# Binder substitutions against a Pedobacter AraC-type DNA-binding protein

The target is an AraC-type DNA-binding protein from Pedobacter.

Target sequence: MKTEELWFKKPRLNQAGKADLENFMQENFRLNLEVKELALLTGRSLATFKRDFEKTFRTSPKRWIQQRRLEEAFIMIKEQGKRPSEVYDELGFESFSHFSFSFKQYFGTNPSNIQSSRFIPVMLNQNK

Starting minibinder sequence: SINVTVTFQVTGGIATVTLIAPDYIATLRTRLDPDDRDEDVLDRLRRIFARILRFRYRRWRRRNGLPVPPLNVRRVRLPNQ

Predicted starting complex, target first:
């Protein structure tokens, strides 16, 4: 029997009725939300959401989510000792192959190498 | 097809959607503000959360080498507490 317990973190709205995108995304990146649902839940049209998101984060919502999940995966593997095969599923990646490829592209090494290596991938310093 | 029950309940200001399948149970919760008690808002939340949980169940089956047939979804609104 597989069980999961998940929380959606409701956005805080500003005076215009629009969510703070930074906090909303940081609290909900693990969920399988579509871009149109992110827009709706933040009080924005799809077009406004994409524009506001690009202005705030300088990247697309899909790319941001992938990169944030990869950063969380690094923490879970390196700091919490979790296996890569468990981590990708918790973070919403669709397959281990895609996760492993994306992880290597972002950090410069395979996920399995993080536990056995003292070397820190070049891309890690982006957000630490 | 696989018979799945999706329940929805609001208790103590928390909206809870649960997907129940023979081999899988998942909940997705959110805290409601007082203004979120509008039935249209609750219905939108329920539909979005149900979609997320159905997606996660199908993905879990695929990742475990299990068949991914259509889901036969029964929706149940549980009493508030």
């Amino acid at each position: 029997m597989k069980t999961e317990e998940l929380w959606f973190k409701k956005p805080r709205l500003n005076q215009a009725g629009k969510a703070d995108l930074e906090n909303f995304m940081q609290e909900n990146f693990r969920l399988n939300l579509e871009v149109k649902e992110l827009a709706l839940l933040t009080g924005r049209s799809l077009a406004t959401f994409k524009r506001d998101f690009e202005k705030t984060f300088r990247t697309s919502p899909k790319r941001w989510i992938q990169q944030r999940r990869l950063e969380e995966a690094f923490i879970m593997i390196k700091e919490q000792g979790k296996r890569p095969s468990e981590v990708y599923d918790e973070l919403g990646f669709e397959s281990f192959s895609h996760f492993s490829f994306s992880f290597k592209q972002y950090f410069g090494t395979n996920p399995s190498n993080i536990q056995s290596s003292r070397f820190i991938p070049v891309m890690l310093n982006q957000n630490k | 097809s696989i018979n799945v029950t999706v329940t929805f309940q609001v208790t103590g200001g928390i909206a809870t959607v649960t997907l129940i399948a023979p081999d899988y149970i998942a909940t997705l919760r959110t805290r409601l503000d007082p203004d979120d008690r509008d039935e249209d808002v609750l219905d939108r939340l329920r539909r979005i959360f149900a979609r997320i949980l159905r997606f996660r169940y199908r993905r879990w089956r695929r990742r475990n080498g299990l068949p991914v047939p259509p889901l036969n979804v029964r929706r149940v609104r549980l009493p508030n507490q």

All structures here are computed, and every statement about binding comes from a prediction rather than a measurement.

## The third strand and the helix beside it

The first mutant puts isoleucine in place of Thr30, on the binder's third strand. The threonine touches the target's Phe8 and hydrogen bonds to its backbone. Predicted affinity stays about level, and the starting design remains the parent. Isoleucine contacts Phe8 and Lys10 but has no hydroxyl for the hydrogen bond, so the added contact may just offset the loss.

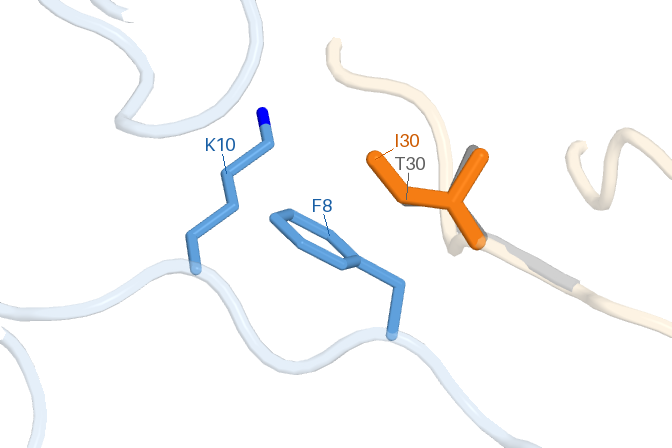
Isoleucine in place of Thr30 beside target Phe8 and Lys10, with the old binder laid onto the new pose; in the close-ups, old side chains are gray, new ones orange and target residues blue. In every panel, a dashed line is a polar contact in that particular model; only those that persist from model to model count as bonds in the text.

Next comes leucine in place of Ile52, a residue of the binder's helix that rests against the target's Leu33. This substitution is predicted to strengthen binding greatly, and the mutant becomes the parent. Leucine reaches both Leu31 and Leu33 of the target, while the binder's Ile48 and Arg51 also settle against Leu33. The two side chains are the same size, so shape is the likely explanation. Leucine branches farther from the backbone, which suits a helix and may fit this nonpolar patch more closely.

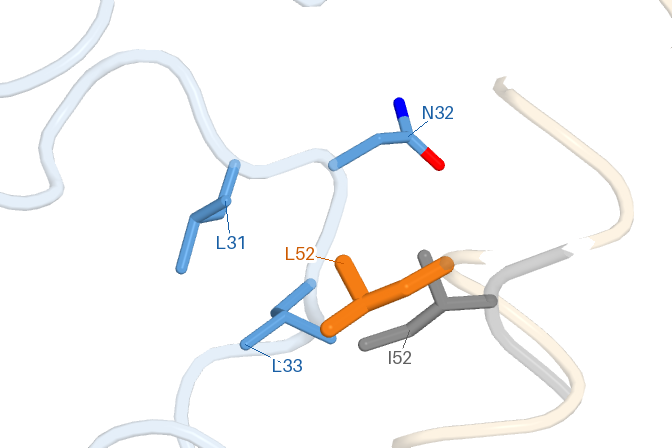
Leucine in place of Ile52, with target Leu31, Asn32 and Leu33.

The following mutant combines tyrosine in place of Leu28 with serine in place of Asp38. The binder's Leu28, on the third strand, lies against target Leu6, Trp7 and Phe8, whereas Asp38 sits in a loop with no lasting target contact. The pair ranks better and is carried forward. Tyrosine meets the same target residues, and serine also stays clear of the target. A broad ring could cover this hydrophobic stretch more fully, though the gain cannot be assigned to either substitution alone.

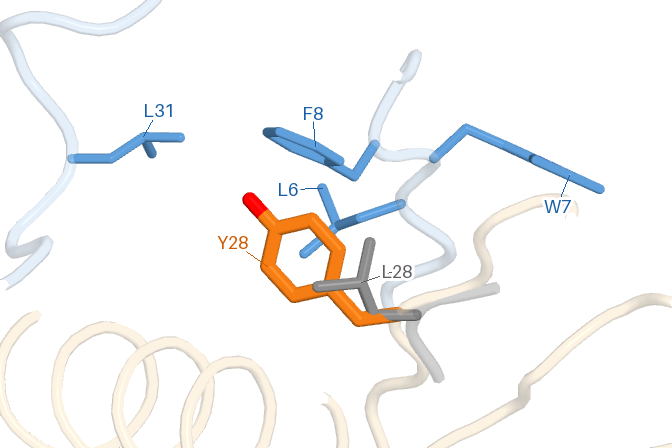
Tyrosine in place of Leu28, with target Leu6, Trp7, Phe8 and Leu31.

## The strand pairing and its flanking contacts

Glycine in place of Asp23 is tried together with tyrosine in place of Arg59. The binder's Asp23, in the loop before the third strand, makes a backbone hydrogen bond with target Lys2. Arg59, on the helix, touches target Asp89, hydrogen bonds to its backbone and forms a salt bridge with Glu90. By the model, this mutant is far less likely to bind, so the parent stands. Glycine preserves the backbone bond, but tyrosine merely leans on Glu90. Removing a positive charge from an acidic patch is a plausible cause, although a more flexible loop could contribute.

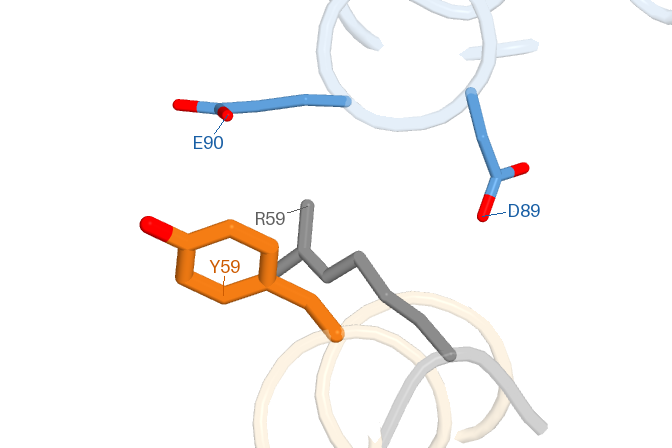
Tyrosine in place of Arg59, with target Asp89 and Glu90.

Another mutant has tyrosine in place of Thr30, the binder residue that touches target Phe8 and bonds to its backbone. Predicted affinity rises, and this becomes the new parent. The tyrosine contacts target Phe8, Lys10 and Leu41 and hydrogen bonds to Lys10, and the neighboring binder residue, Arg31, gains a backbone hydrogen bond to Lys10. Isoleucine also touched Phe8 and Lys10 without a predicted benefit, so the advantage probably lies in tyrosine's longer reach and polar tip.

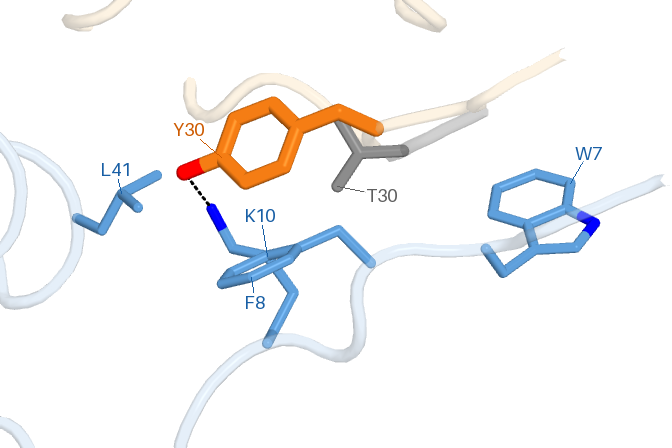
Tyrosine in place of Thr30, with target Trp7, Phe8, Lys10 and Leu41.

Glutamine in place of Tyr30 is then paired with tyrosine in place of Arg44. In the parent, Tyr30 spans target Phe8, Lys10 and Leu41, and Arg44 on the binder's helix touches target Leu40. The combination ranks worse and is dropped. Tyr44 still meets Leu40, but Gln30 holds only Phe8, and the binder's Arg31 loses its bond to Lys10. The lost contacts point toward position 30, although the substitutions are not separated here.

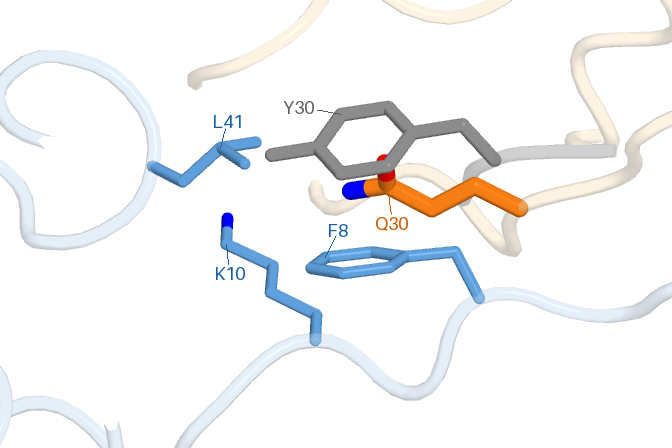
Glutamine in place of Tyr30, with target Phe8, Lys10 and Leu41.

Near the start of the third strand, one mutant carries glutamine in place of Ile25. The isoleucine touches target Met1, and its backbone pairs with Lys2 and Glu4. The ranking hardly moves, and the parent is kept. Glutamine gives up Met1 but retains the pairing, which suggests that the main chain does most of the work here.

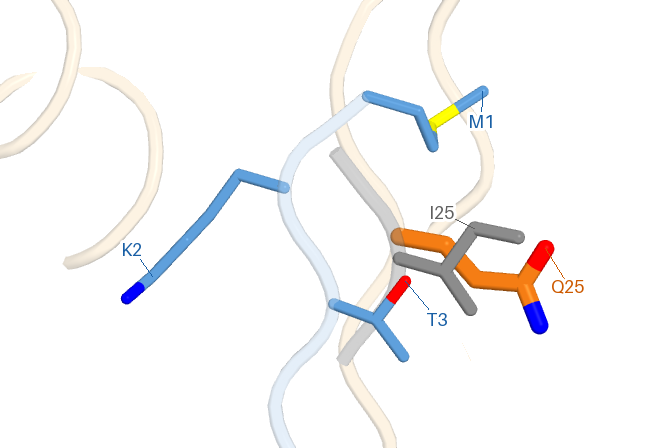
Glutamine in place of Ile25, with target Met1, Lys2 and Thr3.

The next pair is phenylalanine in place of Tyr28 and lysine in place of Arg62. The binder's Tyr28 covers target Leu6, Trp7 and Phe8, while Arg62 on the helix hydrogen bonds to target Tyr88 and forms a salt bridge with Asp89. Together they are predicted to weaken binding sharply, and neither is retained. Phenylalanine keeps the same partners. Lysine keeps the salt bridge but loses Tyr88, and the binder's Phe55 slips away from target Gly92 and Glu94. Either the tyrosine hydroxyl or arginine's broader hydrogen bonding could matter, and these contacts do not settle which.

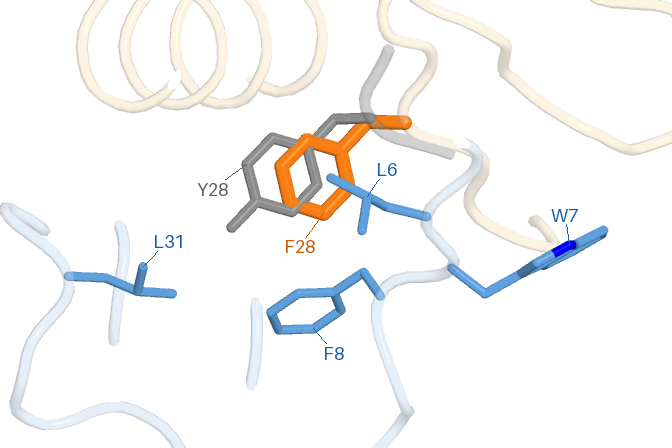
Phenylalanine in place of Tyr28, with target Leu6, Trp7, Phe8 and Leu31.

## Around the target's Glu37 and Leu41

On the binder's helix, arginine is tried in place of Ile48, which nestles against target Glu37 and Leu41. Predicted affinity falls steeply, and the substitution is discarded. The model cannot place this mutant on the target with confidence, so there are no new contacts to interpret. Glu37 might seem to invite a positive charge, but the site probably needs a compact nonpolar group against Leu41.

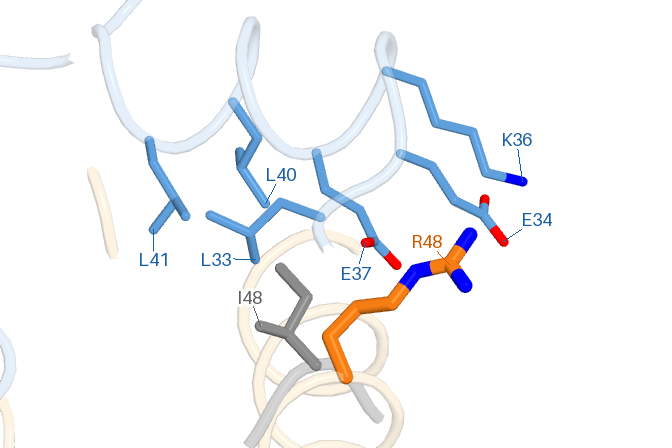
Arginine in place of Ile48, with the mutant laid onto the parent's pose near target Leu33, Glu34, Lys36, Glu37, Leu40 and Leu41.

One helical turn along comes lysine in place of Arg51. The arginine hydrogen bonds to the backbone of target Asn32 and forms a salt bridge with Glu37. The mutant is about as likely to bind as the parent, by the model, and is not adopted. Lysine loses the Asn32 bond but pairs with both Glu34 and Glu37, so either positive side chain appears to serve.

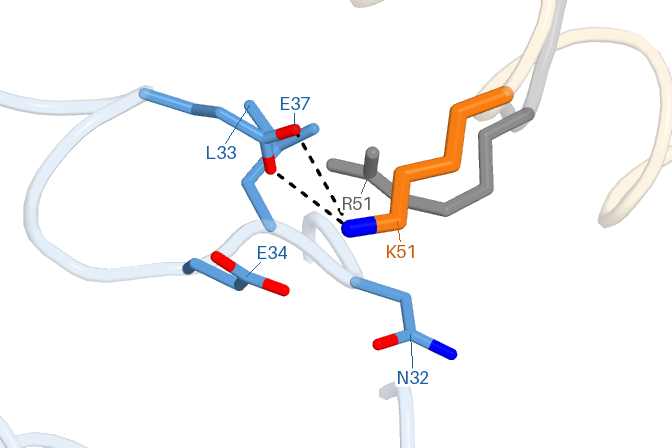
Lysine in place of Arg51, with target Asn32, Leu33, Glu34 and Glu37.

## The rim of the interface

Asparagine in place of Asp23 alters the binder loop residue whose backbone bonds to target Lys2. Predicted binding is essentially unchanged, and the parent stays. The backbone bond survives, as it did with glycine, so the negative charge seems dispensable.

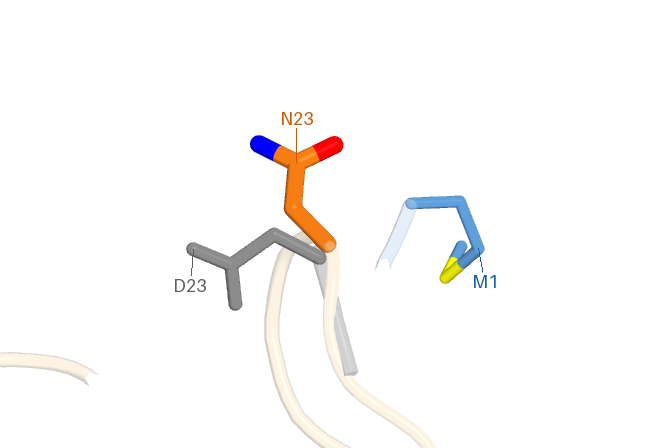
Asparagine in place of Asp23, with target Met1.

A separate mutant has asparagine in place of Arg44, the binder helix residue touching target Leu40. It ranks about level with the parent, which is again retained. Asparagine meets Leu40 just as arginine and tyrosine do, suggesting that this contact needs no particular charge or length.

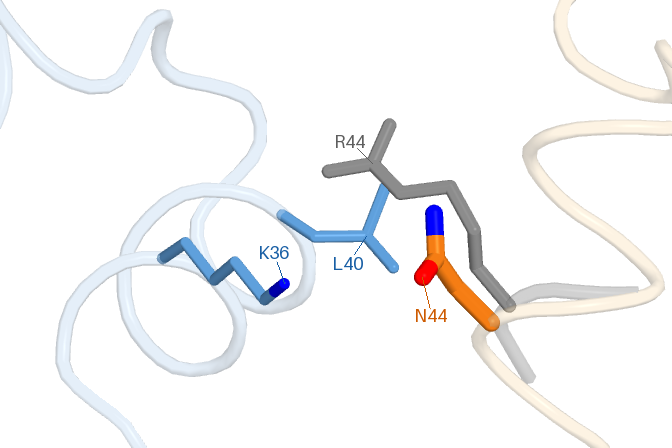
Asparagine in place of Arg44, with target Lys36 and Leu40.

## Along the target's N-terminal strand

Two helix substitutions come together: tryptophan in place of Phe49 and glutamine in place of Arg56. The binder's Phe49 contacts target Phe8, and Arg56 lies against Leu6 while forming a salt bridge with Glu4. The mutant ranks far worse and is set aside. Tryptophan touches Phe8 and Leu41, but the binder's Tyr30 loses Leu41 and Tyr28 loses Trp7. Glutamine only grazes Glu4 and Leu6. Crowding by the larger ring, the missing salt bridge, or both could be responsible.

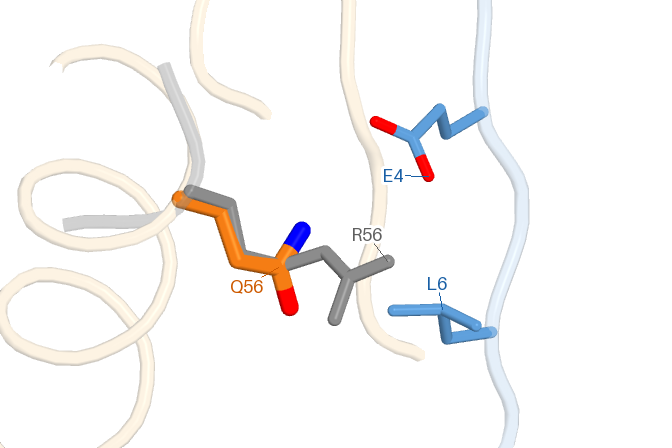
Glutamine in place of Arg56, with target Glu4 and Leu6.

Methionine in place of Pro22 is combined with glutamine in place of Tyr24. The binder's Pro22, in a loop, just brushes target Met1. Tyr24, on the third strand, lies against Lys2 and Glu4 and hydrogen bonds to Glu4. The model makes this mutant much less likely to bind, and the parent is unchanged. No reliable pose emerges. Losing the ring may loosen the end of the strand pairing, and losing proline may relax the loop leading into it, but their effects cannot be separated.

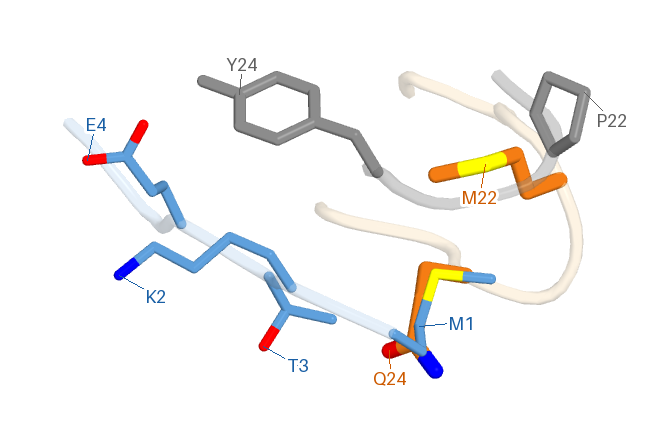
Glutamine in place of Tyr24 and methionine in place of Pro22, with the mutant laid onto the parent's pose near target Met1, Lys2, Thr3 and Glu4.

## The acidic patch and the hydrophobic center

Phenylalanine in place of Arg59 changes only the binder residue that engages target Asp89 and Glu90. A large drop in predicted affinity follows, and the parent is kept. The ring finds no stable partner, and the binder's Phe55 loses target Asp89 and Gly92. This resembles the earlier mutant with tyrosine here and supports the inference that the patch needs a long, positive side chain.

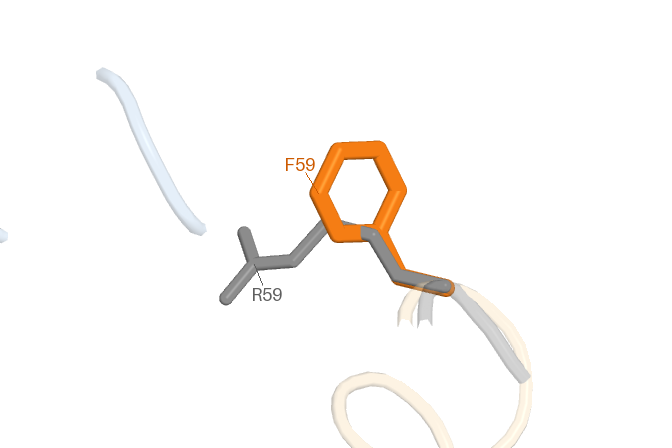
Phenylalanine in place of Arg59, with the old binder laid onto the new pose and no target residue near enough to draw.

Back on the third strand, valine is tried in place of Tyr28, which lies across target Leu6, Trp7 and Phe8. This is predicted to weaken binding substantially and is not carried forward. Valine reaches only Leu6, and some of the helix's polar contacts with the acidic patch also disappear. Leucine, phenylalanine and tyrosine all reach Trp7 and Phe8, so valine is probably too short.

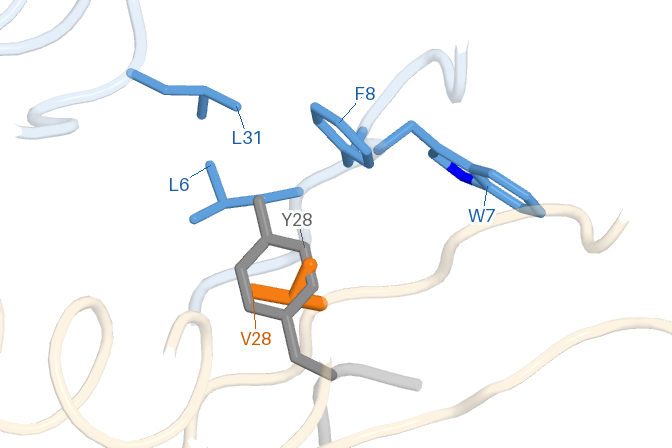
Valine in place of Tyr28, with target Leu6, Trp7, Phe8 and Leu31.

## What this target wants

The best design has leucine in place of Ile52, tyrosine in place of Leu28, serine in place of Asp38 and tyrosine in place of Thr30. It ranks far better than the start, and its predicted interface is confident.

Final sequence: SINVTVTFQVTGGIATVTLIAPDYIATYRYRLDPDDRSEDVLDRLRRIFARLLRFRYRRWRRRNGLPVPPLNVRRVRLPNQ

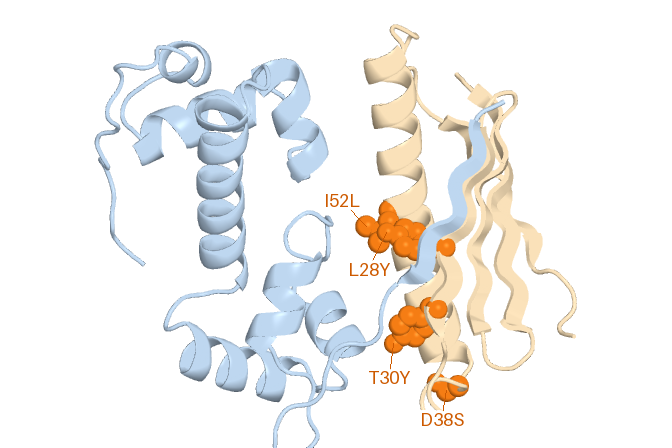
The final complex, with the target pale blue, the binder pale orange and the side chains that differ from the start as orange spheres.

The predictions favor a binder strand whose backbone pairs with the target from Lys2 to Phe8, backed by well-fitted hydrophobic side chains. On the binder, that means a large residue such as tyrosine at 28 over target Leu6, Trp7 and Phe8, and tyrosine at 30 reaching Lys10 and Leu41. On the helix, it means isoleucine at 48 against target Leu41 and leucine at 52 against Leu31 and Leu33.

They also favor positive charge facing the target's acidic residues, with arginine at binder position 59 for Asp89 and Glu90, and arginine or lysine at 51 for Glu37. The binder's Pro22, Tyr24, Phe49, Arg56 and Arg62 are prudent to keep, though each is tested only within a pair. Positions 23, 25 and 44 accept the polar replacements tried singly. The changes the predictions most clearly disfavor are a small side chain at 28, arginine at 48 and an aromatic ring at 59.